# Editing an antibody against a tail fiber assembly protein

The surface this antibody Fv covers lies mainly on a helix and the C-terminal loop of its target, a tail fiber assembly protein, and mixes charged side chains with nonpolar ones. All structures and binding outcomes here are computer predictions, not measurements.

Target: MLDEPKHIQLSDEQIIEQNKSYKTALHNEANEKIAILQDIIDLGMQESDEEAQLKAWKKYRILLTRVDASDINAKFPDKPG

Starting binder: VH: EVQLVESGGGLVQPGGSLRLSCAASGFDIDDYYMHWVRQAPGKGLEWVASINLFLLYRSYADSVKGRFTISADTSKNTAYLQMNSLRAEDTAVYYCARGPDAYSVSRGDYRGFDYWGQGTLVTVSS VL: DIQMTQSPSSLSASVGDRVTITCRASQSINNDLAWYQQKPGKAPKLLIYSASTLQSGVPSRFSGSRSGTDFTLTISSLQPEDFATYYCQQDFRGYTFGQGTKVEIK

Predicted starting complex, target first:
């Protein structure tokens, strides 16, 4: 009973802590993507569909704010692309 | 009320191309994940591709990556599967299916593939 | 990739029998599992989602359960219309179907 592999079962507190870290990391990633896409658009350096990508990343970032990281049933939105 | 109708299947030679359509009614396809699932004759179900139009998210099974493209036209409420460089092993009935809400951030909102079309047959043969 | 292994591949049973089909995930998928029924020549039909939640319009003789990474579909009293192939599907990360279980009526 003791010594079950930890990778099979995490406590609720461990899941919540991982979700909080992950939410922060995803939010930072979205901010970086949005900043680069905005710079490309501001400078007219588009090579593809950067306007549509920017809108999608902004929508993704909004959905991230709605993720309840303290909910073990949290589901993170799929990244644009 | 919710209905999905696939079309565009047929007989094609290896290396050829086909474009499948999935016409939806009773809901807006930009509010849901949409999927393509195929079934080779006498075989099981294989997921092929998914699209979330709200997030501009697309995903593909490894077996079709680089050859197939999922897309949609919201003005026609229709999803598409462009199939290029077709192989004999792509022979299957292709279904489209509706997945969960495009906006979901809770596992409680995931309800499987609740509506499926009738399927369209693609035969890749010399 | 998350692999889904169904057992048995096929079974024969009589009307009124209790039938159990098992699906095993290669890793933890929480309760993110659905069950589908497919009759010959027809599209799959959703029976159960979230491991144990019965889809609207599905008879109550169908039920689903989970023990760790093992998931079970149970038909409490098999009916003639239940002869079909059954598939499990995970939707925890990507989408993976089991290989199917054919249920034949004796």
């Amino acid at each position: 009973m003791l010594d079950e592999p930890k990778h099979i079962q995490l406590s609720d507190e461990q899941i919540i802590e991982q979700n909080k870290s992950y939410k922060t990391a995803l939010h930072n990633e979205a901010n970086e993507k949005i900043a680069i896409l905005q710079d490309i658009i501001d400078l007219g350096m588009q090579e593809s569909d950067e306007e549509a990508q920017l809108k999608a990343w902004k929508k993704y970032r909004i959905l991230l704010t709605r993720v309840d990281a303290s909910d073990i049933n949290a589901k993170f939105p799929d990244k644009p692309g | 009320e919710v209905q999905l109708v696939e079309s565009g299947g047929g007989l094609v030679q290896p290396g050829g191309s086909l474009r499948l359509s999935c016409a939806a009614s009773g809901f807006d396809i930009d509010d849901y994940y949409m999927h393509w699932v195929r079934q080779a004759p006498g075989k099981g179900l294989e997921w092929v591709a998914s699209i979330n139009l709200f997030l501009l998210y697309r995903s593909y099974a490894d077996s079709v990556k680089g050859r197939f493209t999922i897309s949609a036209d919201t003005s026609k409420n229709t999803a598409y599967l462009q199939m290029n460089s077709l192989r004999a092993e792509d022979t299957a009935v292709y279904y489209c299916a509706r997945g969960p809400d495009a906006y979901s951030v809770s596992r409680g909102d995931y309800r499987g593939f609740d509506y499926w079309g009738q399927g369209t047959l693609v035969t890749v043969s010399s | 990739d998350i692999q889904m292994t169904q057992s048995p591949s096929s079974l024969s049973a009589s009307v009124g029998d209790r039938v159990t089909i098992t699906c095993r995930a290669s890793q933890s998928i929480n309760n993110d599992l659905a069950w589908y029924q497919q009759k010959p020549g027809k599209a799959p039909k959703l029976l159960i989602y979230s491991a144990s939640t019965l889809q609207s319009g599905v008879p109550s003789r169908f039920s689903g359960s989970r023990s760790g990474t093992d998931f079970t579909l149970t038909i409490s009293s098999l009916q003639p219309e239940d002869f079909a192939t059954y598939y499990c599907q995970q939707d925890f990360r990507g989408y993976t179907f089991g290989q199917g279980t054919k249920v034949e009526i004796k």

Binder residues are marked HC (heavy chain) or LC (light chain) and numbered sequentially along each chain; unmarked residues belong to the target. Each round edits the template, the best design so far, and is compared with it.

## Round 1: HC Y57A and LC N31I

HC Y57, in CDR-H2, packs against D78, while LC N31, in CDR-L1, has no steady contact. Should the binder carry both edits, its predicted affinity rises, and this variant becomes the template.

The alanine grazes D78 through G81, the isoleucine brushes N73, and LC D91 gains a backbone hydrogen bond to K75. A smaller side chain may let the target's tail settle closer, though either edit could be responsible.

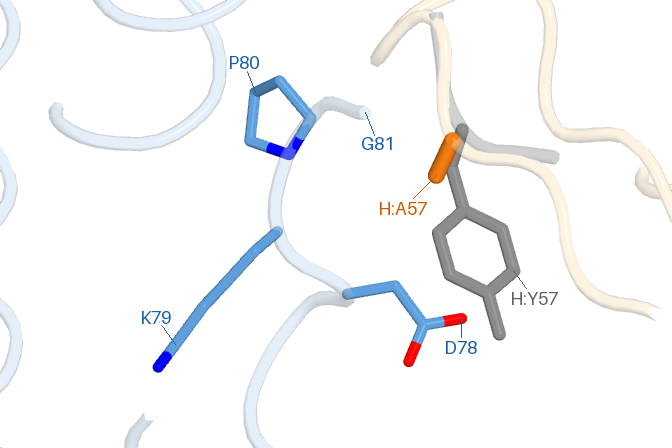
HC Y57A beside D78, K79, P80 and G81, with the old side chain gray, the new one orange and target residues blue. Each close-up shows one of several predicted models, with close polar atoms joined by dashes; the text follows the consensus of the predictions, so the two can differ.

## Round 2: LC S28N

LC S28 rests against I8, near the target's N-terminus. The edit is a probable wash for binding, so the template stays.

The asparagine finds no steady partner, suggesting that this peripheral contact contributes little.

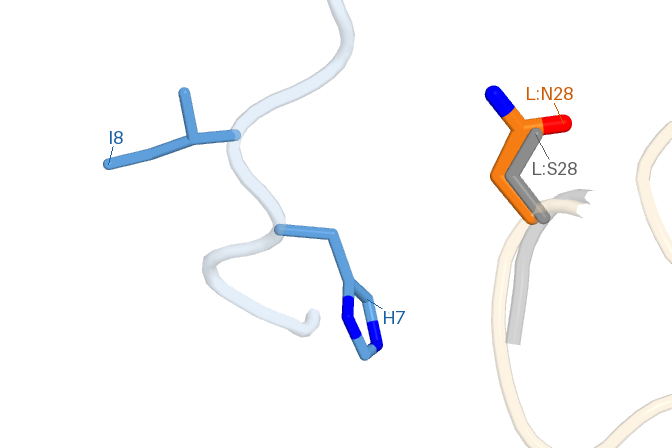
LC S28N with H7 and I8.

## Round 3: HC L55W and HC Y110R

HC L55 lies against K59, Y60 and L63 on the helix; HC Y110, in CDR-H3, lies against K75. This binder is predicted to bind far more weakly than the template and is dropped.

No reliable pose emerges, so contacts cannot explain the loss. Tryptophan may crowd the helix, or arginine may repel K75.

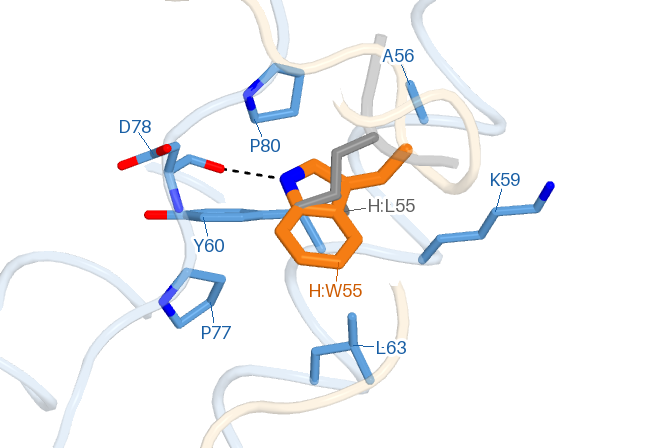
HC L55W near K59, Y60, L63 and D78.

## Round 4: HC R58K and HC R107Y

HC R58 hydrogen-bonds to G81, backbone to backbone. HC R107 does likewise with N73, forms a salt bridge with E4, and packs on N73 and the like-charged K75. In this variant the modelled interaction weakens, and the template stands.

The lysine only grazes G81, the tyrosine keeps just the N73 packing, and HC V105 loses its backbone bond to K75. These losses may outweigh new packing elsewhere, but neither edit can be singled out.

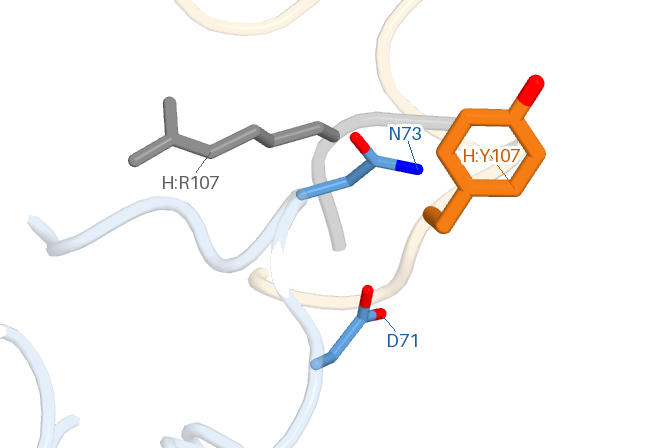
HC R107Y with D71 and N73, the old binder laid onto the new pose.

## Round 5: LC D32R and LC D91N

LC D32 forms a salt bridge with K75, and LC D91, in CDR-L3, makes a backbone hydrogen bond to it. With both replaced, expected affinity falls sharply, and the edits are discarded.

The pose shifts: the arginine bonds to the backbone of N73 and A74, and the asparagine loses steady contact. K75 probably needs the negative charge that these edits remove.

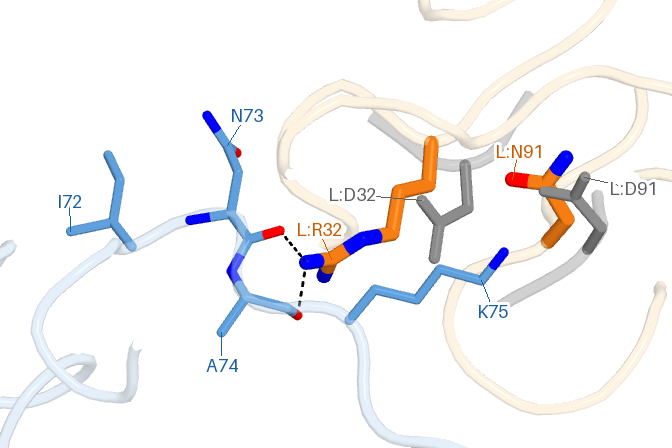
LC D32R and LC D91N with I72, N73, A74 and K75.

## Round 6: HC L55G and HC V105L

HC L55 covers K59, Y60 and L63. HC V105 packs on L63, R66 and V67 and bonds to the K75 backbone. The pair is a probable impairment, leaving the template unchanged.

The new leucine keeps most of the valine's contacts, trading L63 for P77, but the glycine merely skims A56 and P80. Lost packing on the helix is the likelier cost.

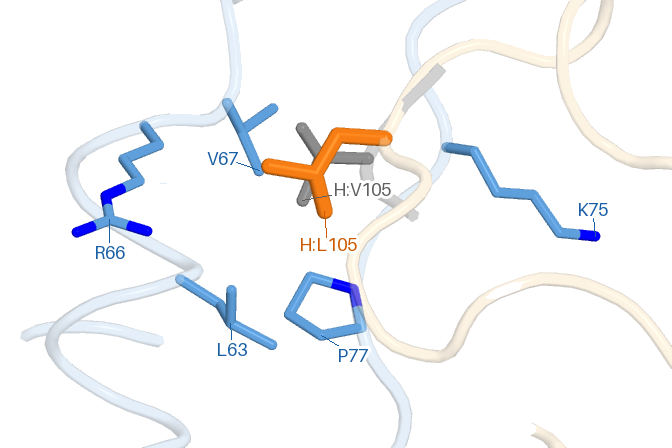
HC V105L among L63, R66, V67, K75 and P77.

## Round 7: HC Y33D and HC A57S

HC Y33, in CDR-H1, packs on and hydrogen-bonds to D78; HC A57 grazes the tail. Predicted binding is weaker than the template's, so neither edit is kept.

The serine bonds to the backbone of D78 and K79, but the aspartate has no steady contact. Replacing a partner of D78 with a like charge plausibly hurts.

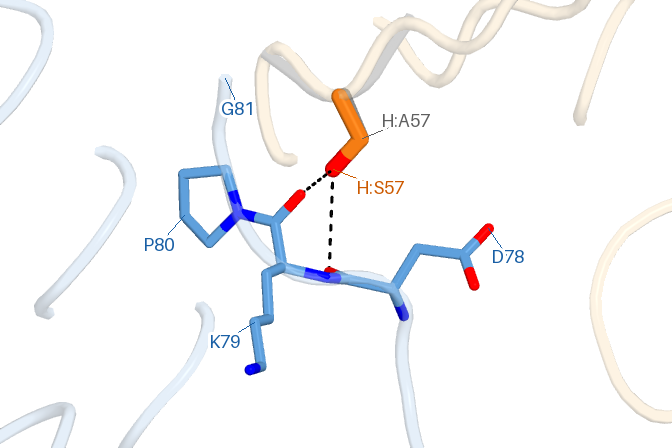
HC A57S beside D78, K79, P80 and G81.

## Round 8: HC F54L and HC S104G

HC F54 packs on K59 and L63, while HC S104 brushes K75. In this variant the computed interaction weakens, and the template remains.

The leucine reaches K59 but not L63, and the glycine still brushes K75. Reduced helix coverage or a more flexible CDR-H3 could account for the decline.

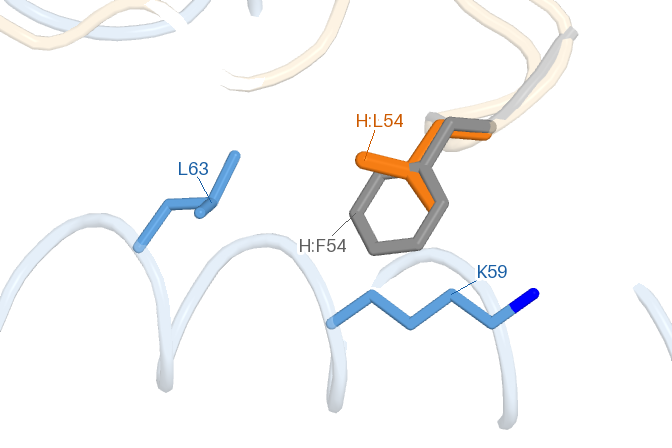
HC F54L with K59 and L63.

## Round 9: HC Y33R and LC N30R

HC Y33 holds D78 by packing and a hydrogen bond; LC N30 lightly touches I72 and N73. Should the binder carry both arginines, its predicted affinity rises, making this the new template.

HC R33 forms a salt bridge with D78, and LC R30 packs on I15. HC N52 now also packs on and hydrogen-bonds to D78, while HC F54 gains a backbone bond to K59. Complementing the charge of D78 is an attractive explanation, although the I15 contact may share the credit.

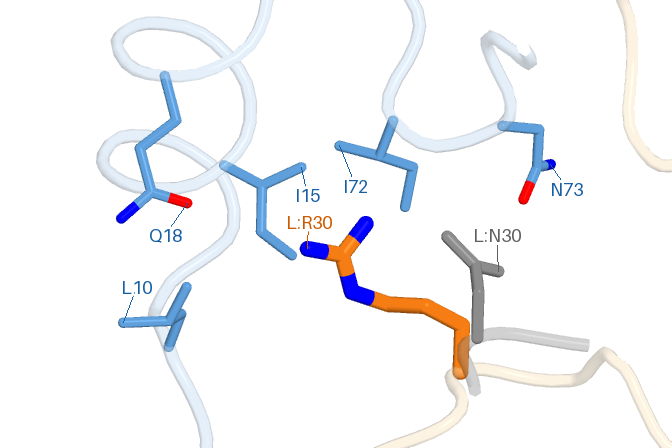
LC N30R near I15, Q18, I72 and N73.

## Round 10: HC L55I and HC Y103W

HC L55 now spans K59, Y60, L63, P77 and D78, whereas HC Y103 just reaches L63. The probable result is a severe impairment, and the pair is set aside.

Without a dependable pose, the cause is unclear. Isoleucine branches closer to the backbone than leucine and tryptophan adds bulk; either might spoil the fit.

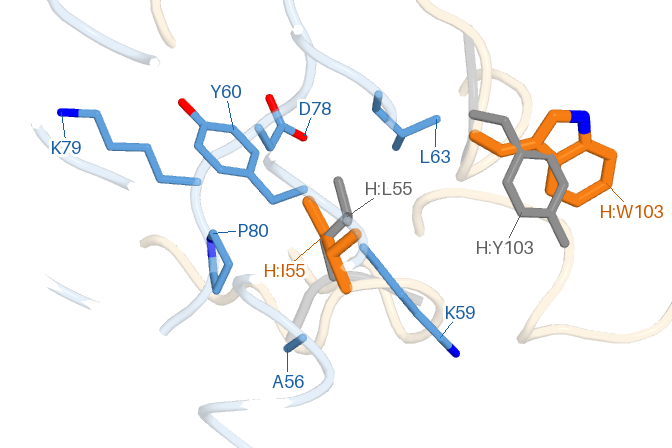
HC L55I and HC Y103W near K59, Y60, L63 and D78.

## Round 11: HC R107P

HC R107 packs on N73 and K75 and bonds to the backbone of N73 and A74, its charge still close to that of K75. This binder is predicted to bind more strongly and becomes the template.

The proline packs on K75 without those hydrogen bonds, and LC I31 settles against N73. Proline may both relieve repulsion and stiffen the loop. Tyrosine also removed the charge in round 4 without a gain, though alongside another edit, so neutrality alone may not suffice.

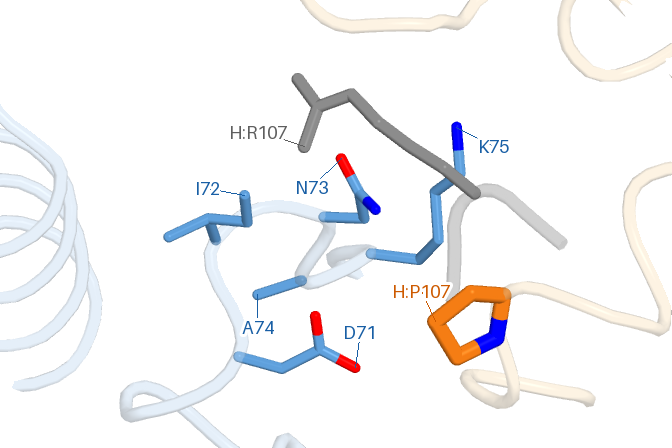
HC R107P beside the loop from D71 to K75.

## Round 12: HC Y103S and HC V105A

HC Y103 grazes L63, and HC V105 packs on R66, V67 and P77. In this variant the modelled interaction is roughly preserved, and the template stays.

Both smaller residues touch the target only lightly. Meanwhile LC D32 packs on K75, and LC D91 gains a salt bridge and a backbone bond to it, perhaps offsetting the lost packing.

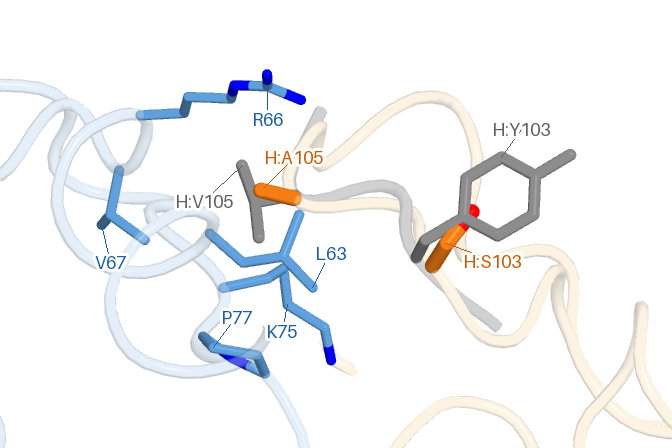
HC V105A and HC Y103S with L63, R66, V67, K75 and P77.

## Round 13: HC V105Y

HC V105 sits against R66, V67 and P77. With tyrosine here, expected affinity falls, so valine is retained.

The ring packs on L63 and K75 through D78, leaving R66 and V67, and HC P107 loses its K75 contact. Since alanine was tolerated, the ring is probably too bulky to sit where valine does.

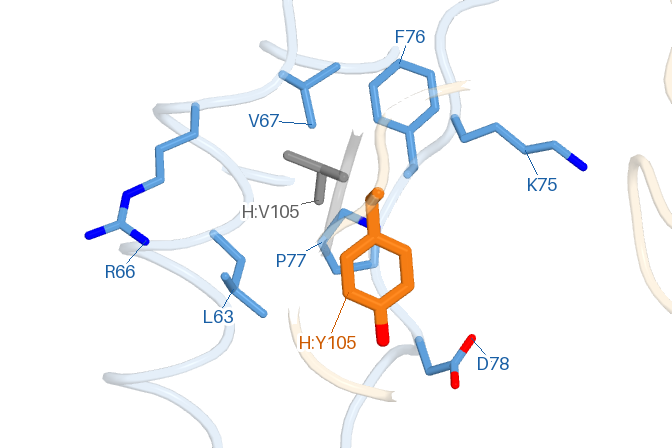
HC V105Y with L63, R66, V67 and K75 through D78.

## Round 14: HC L55I and HC A57S

HC L55 bridges the helix and tail, and HC A57 packs on D78. Together the edits are a probable impairment and are not carried forward.

The serine bonds to the K79 backbone, but the isoleucine retains only D78. Losing the helix contacts seems the likelier cause, though serine also featured in the decline of round 7.

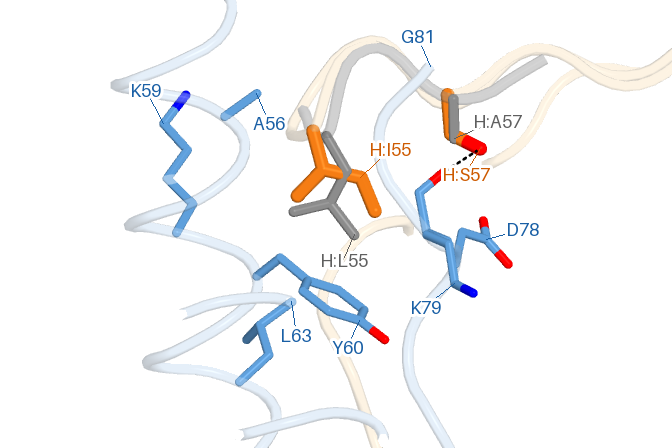
HC L55I and HC A57S near K59, Y60, L63, D78 and K79.

## Round 15: HC N52I

HC N52, in CDR-H2, packs on and hydrogen-bonds to D78. The edited binder is predicted to bind more weakly, so the template holds.

Isoleucine keeps the packing but cannot make the hydrogen bond, and HC L55 loses P77. A carboxylate this enclosed probably needs a polar partner.

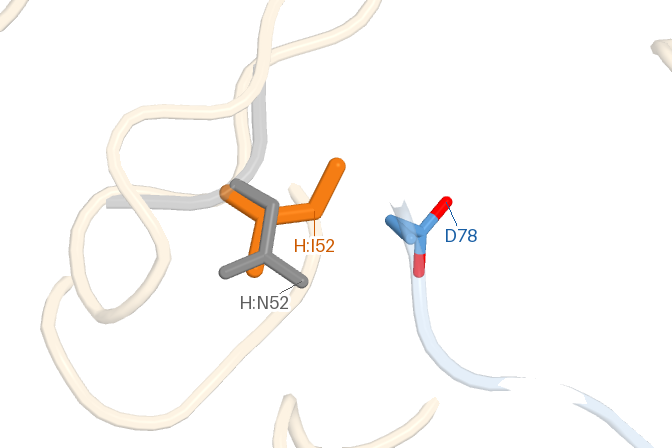
HC N52I beside D78.

## Round 16: HC R33K and HC L55I

HC R33 forms the salt bridge with D78, which HC L55 touches along with K59, Y60, L63 and P77. In this variant the computed interaction weakens, and both edits are dropped.

Lysine preserves the salt bridge, but isoleucine misses L63 and P77, and HC N52 loses D78. Every variant containing HC L55I has declined, which points to leucine's shape without clearing the lysine.

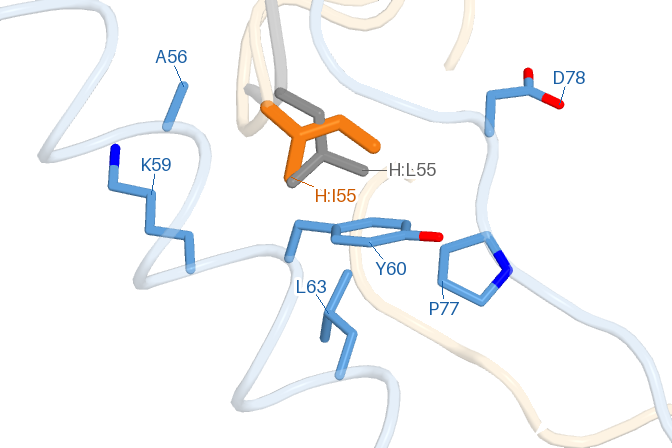
HC L55I among K59, Y60, L63, P77 and D78.

## Round 17: LC R30P

LC R30 packs on I15 and bonds to the I72 backbone. Should the binder carry proline, its predicted affinity holds about steady, and the template is kept.

Proline still packs on I15, while LC S26 and LC S28 gain backbone bonds to I8. Positive charge appears dispensable here, although those new bonds may compensate.

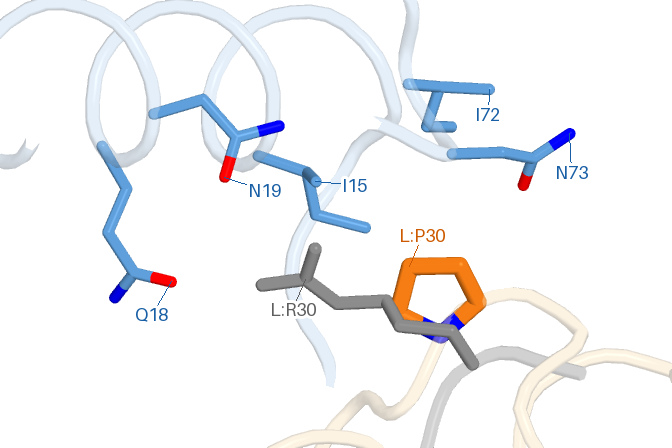
LC R30P near I15, Q18, N19, I72 and N73.

## Round 18: HC L56E and HC Y110G

HC L56 packs on A52 and A56 and bonds to the G81 backbone; HC Y110 packs on K75. The pair is a probable impairment and is not adopted.

Glutamate keeps A56 and G81 but loses A52, and glycine makes no steady contact. A charge beside nonpolar alanines and an uncovered K75 are both plausible costs.

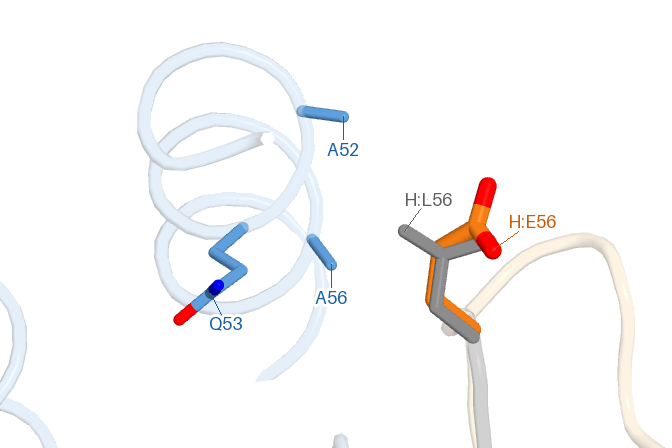
HC L56E with A52, Q53 and A56.

## The resulting design

The best design is the template from round 11, carrying HC Y33R, HC Y57A, HC R107P, LC N30R and LC N31I. It has a confidently modelled interface and is predicted to bind far better than the starting binder.

Final sequence: VH: EVQLVESGGGLVQPGGSLRLSCAASGFDIDDYRMHWVRQAPGKGLEWVASINLFLLARSYADSVKGRFTISADTSKNTAYLQMNSLRAEDTAVYYCARGPDAYSVSPGDYRGFDYWGQGTLVTVSS VL: DIQMTQSPSSLSASVGDRVTITCRASQSIRIDLAWYQQKPGKAPKLLIYSASTLQSGVPSRFSGSRSGTDFTLTISSLQPEDFATYYCQQDFRGYTFGQGTKVEIK

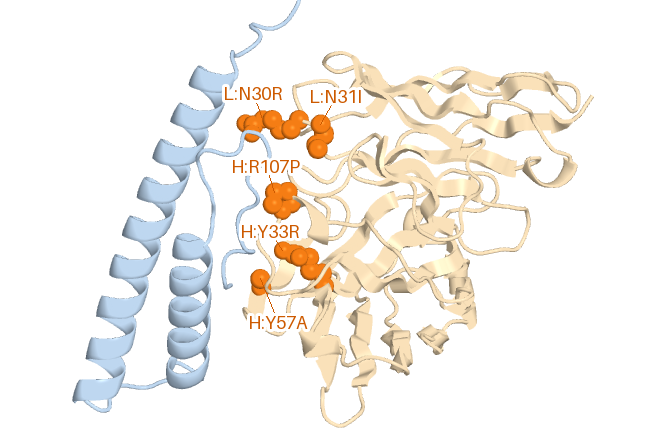
The whole final complex, with the target pale blue, the binder pale orange and side chains that differ from the start as orange spheres.

## What this target wants

The predictions favor complementary partners for D78 and K75. Around D78, that means arginine at HC 33, a hydrogen-bonding asparagine at HC 52 and a small alanine at HC 57. Around K75, it means aspartates at LC 32 and LC 91, with proline at HC 107 and tyrosine at HC 110 for packing.

On the helix, they favor a nonpolar CDR-H2: HC F54 against K59, HC L55 across K59, Y60 and L63, and HC L56 over A52 and A56. Backbone bonds from HC L56 and HC R58 hold G81. HC 105 suits a compact side chain near R66 and V67, while LC 28 and LC 30 appear more forgiving.

The predictions argue against positive charge near K75, acidic or nonpolar replacements for the polar partners of D78, an aromatic ring at HC 105, and replacing HC L55. Much of this rests on paired edits; the preferences at HC 52, HC 105 and HC 107 have the most direct support.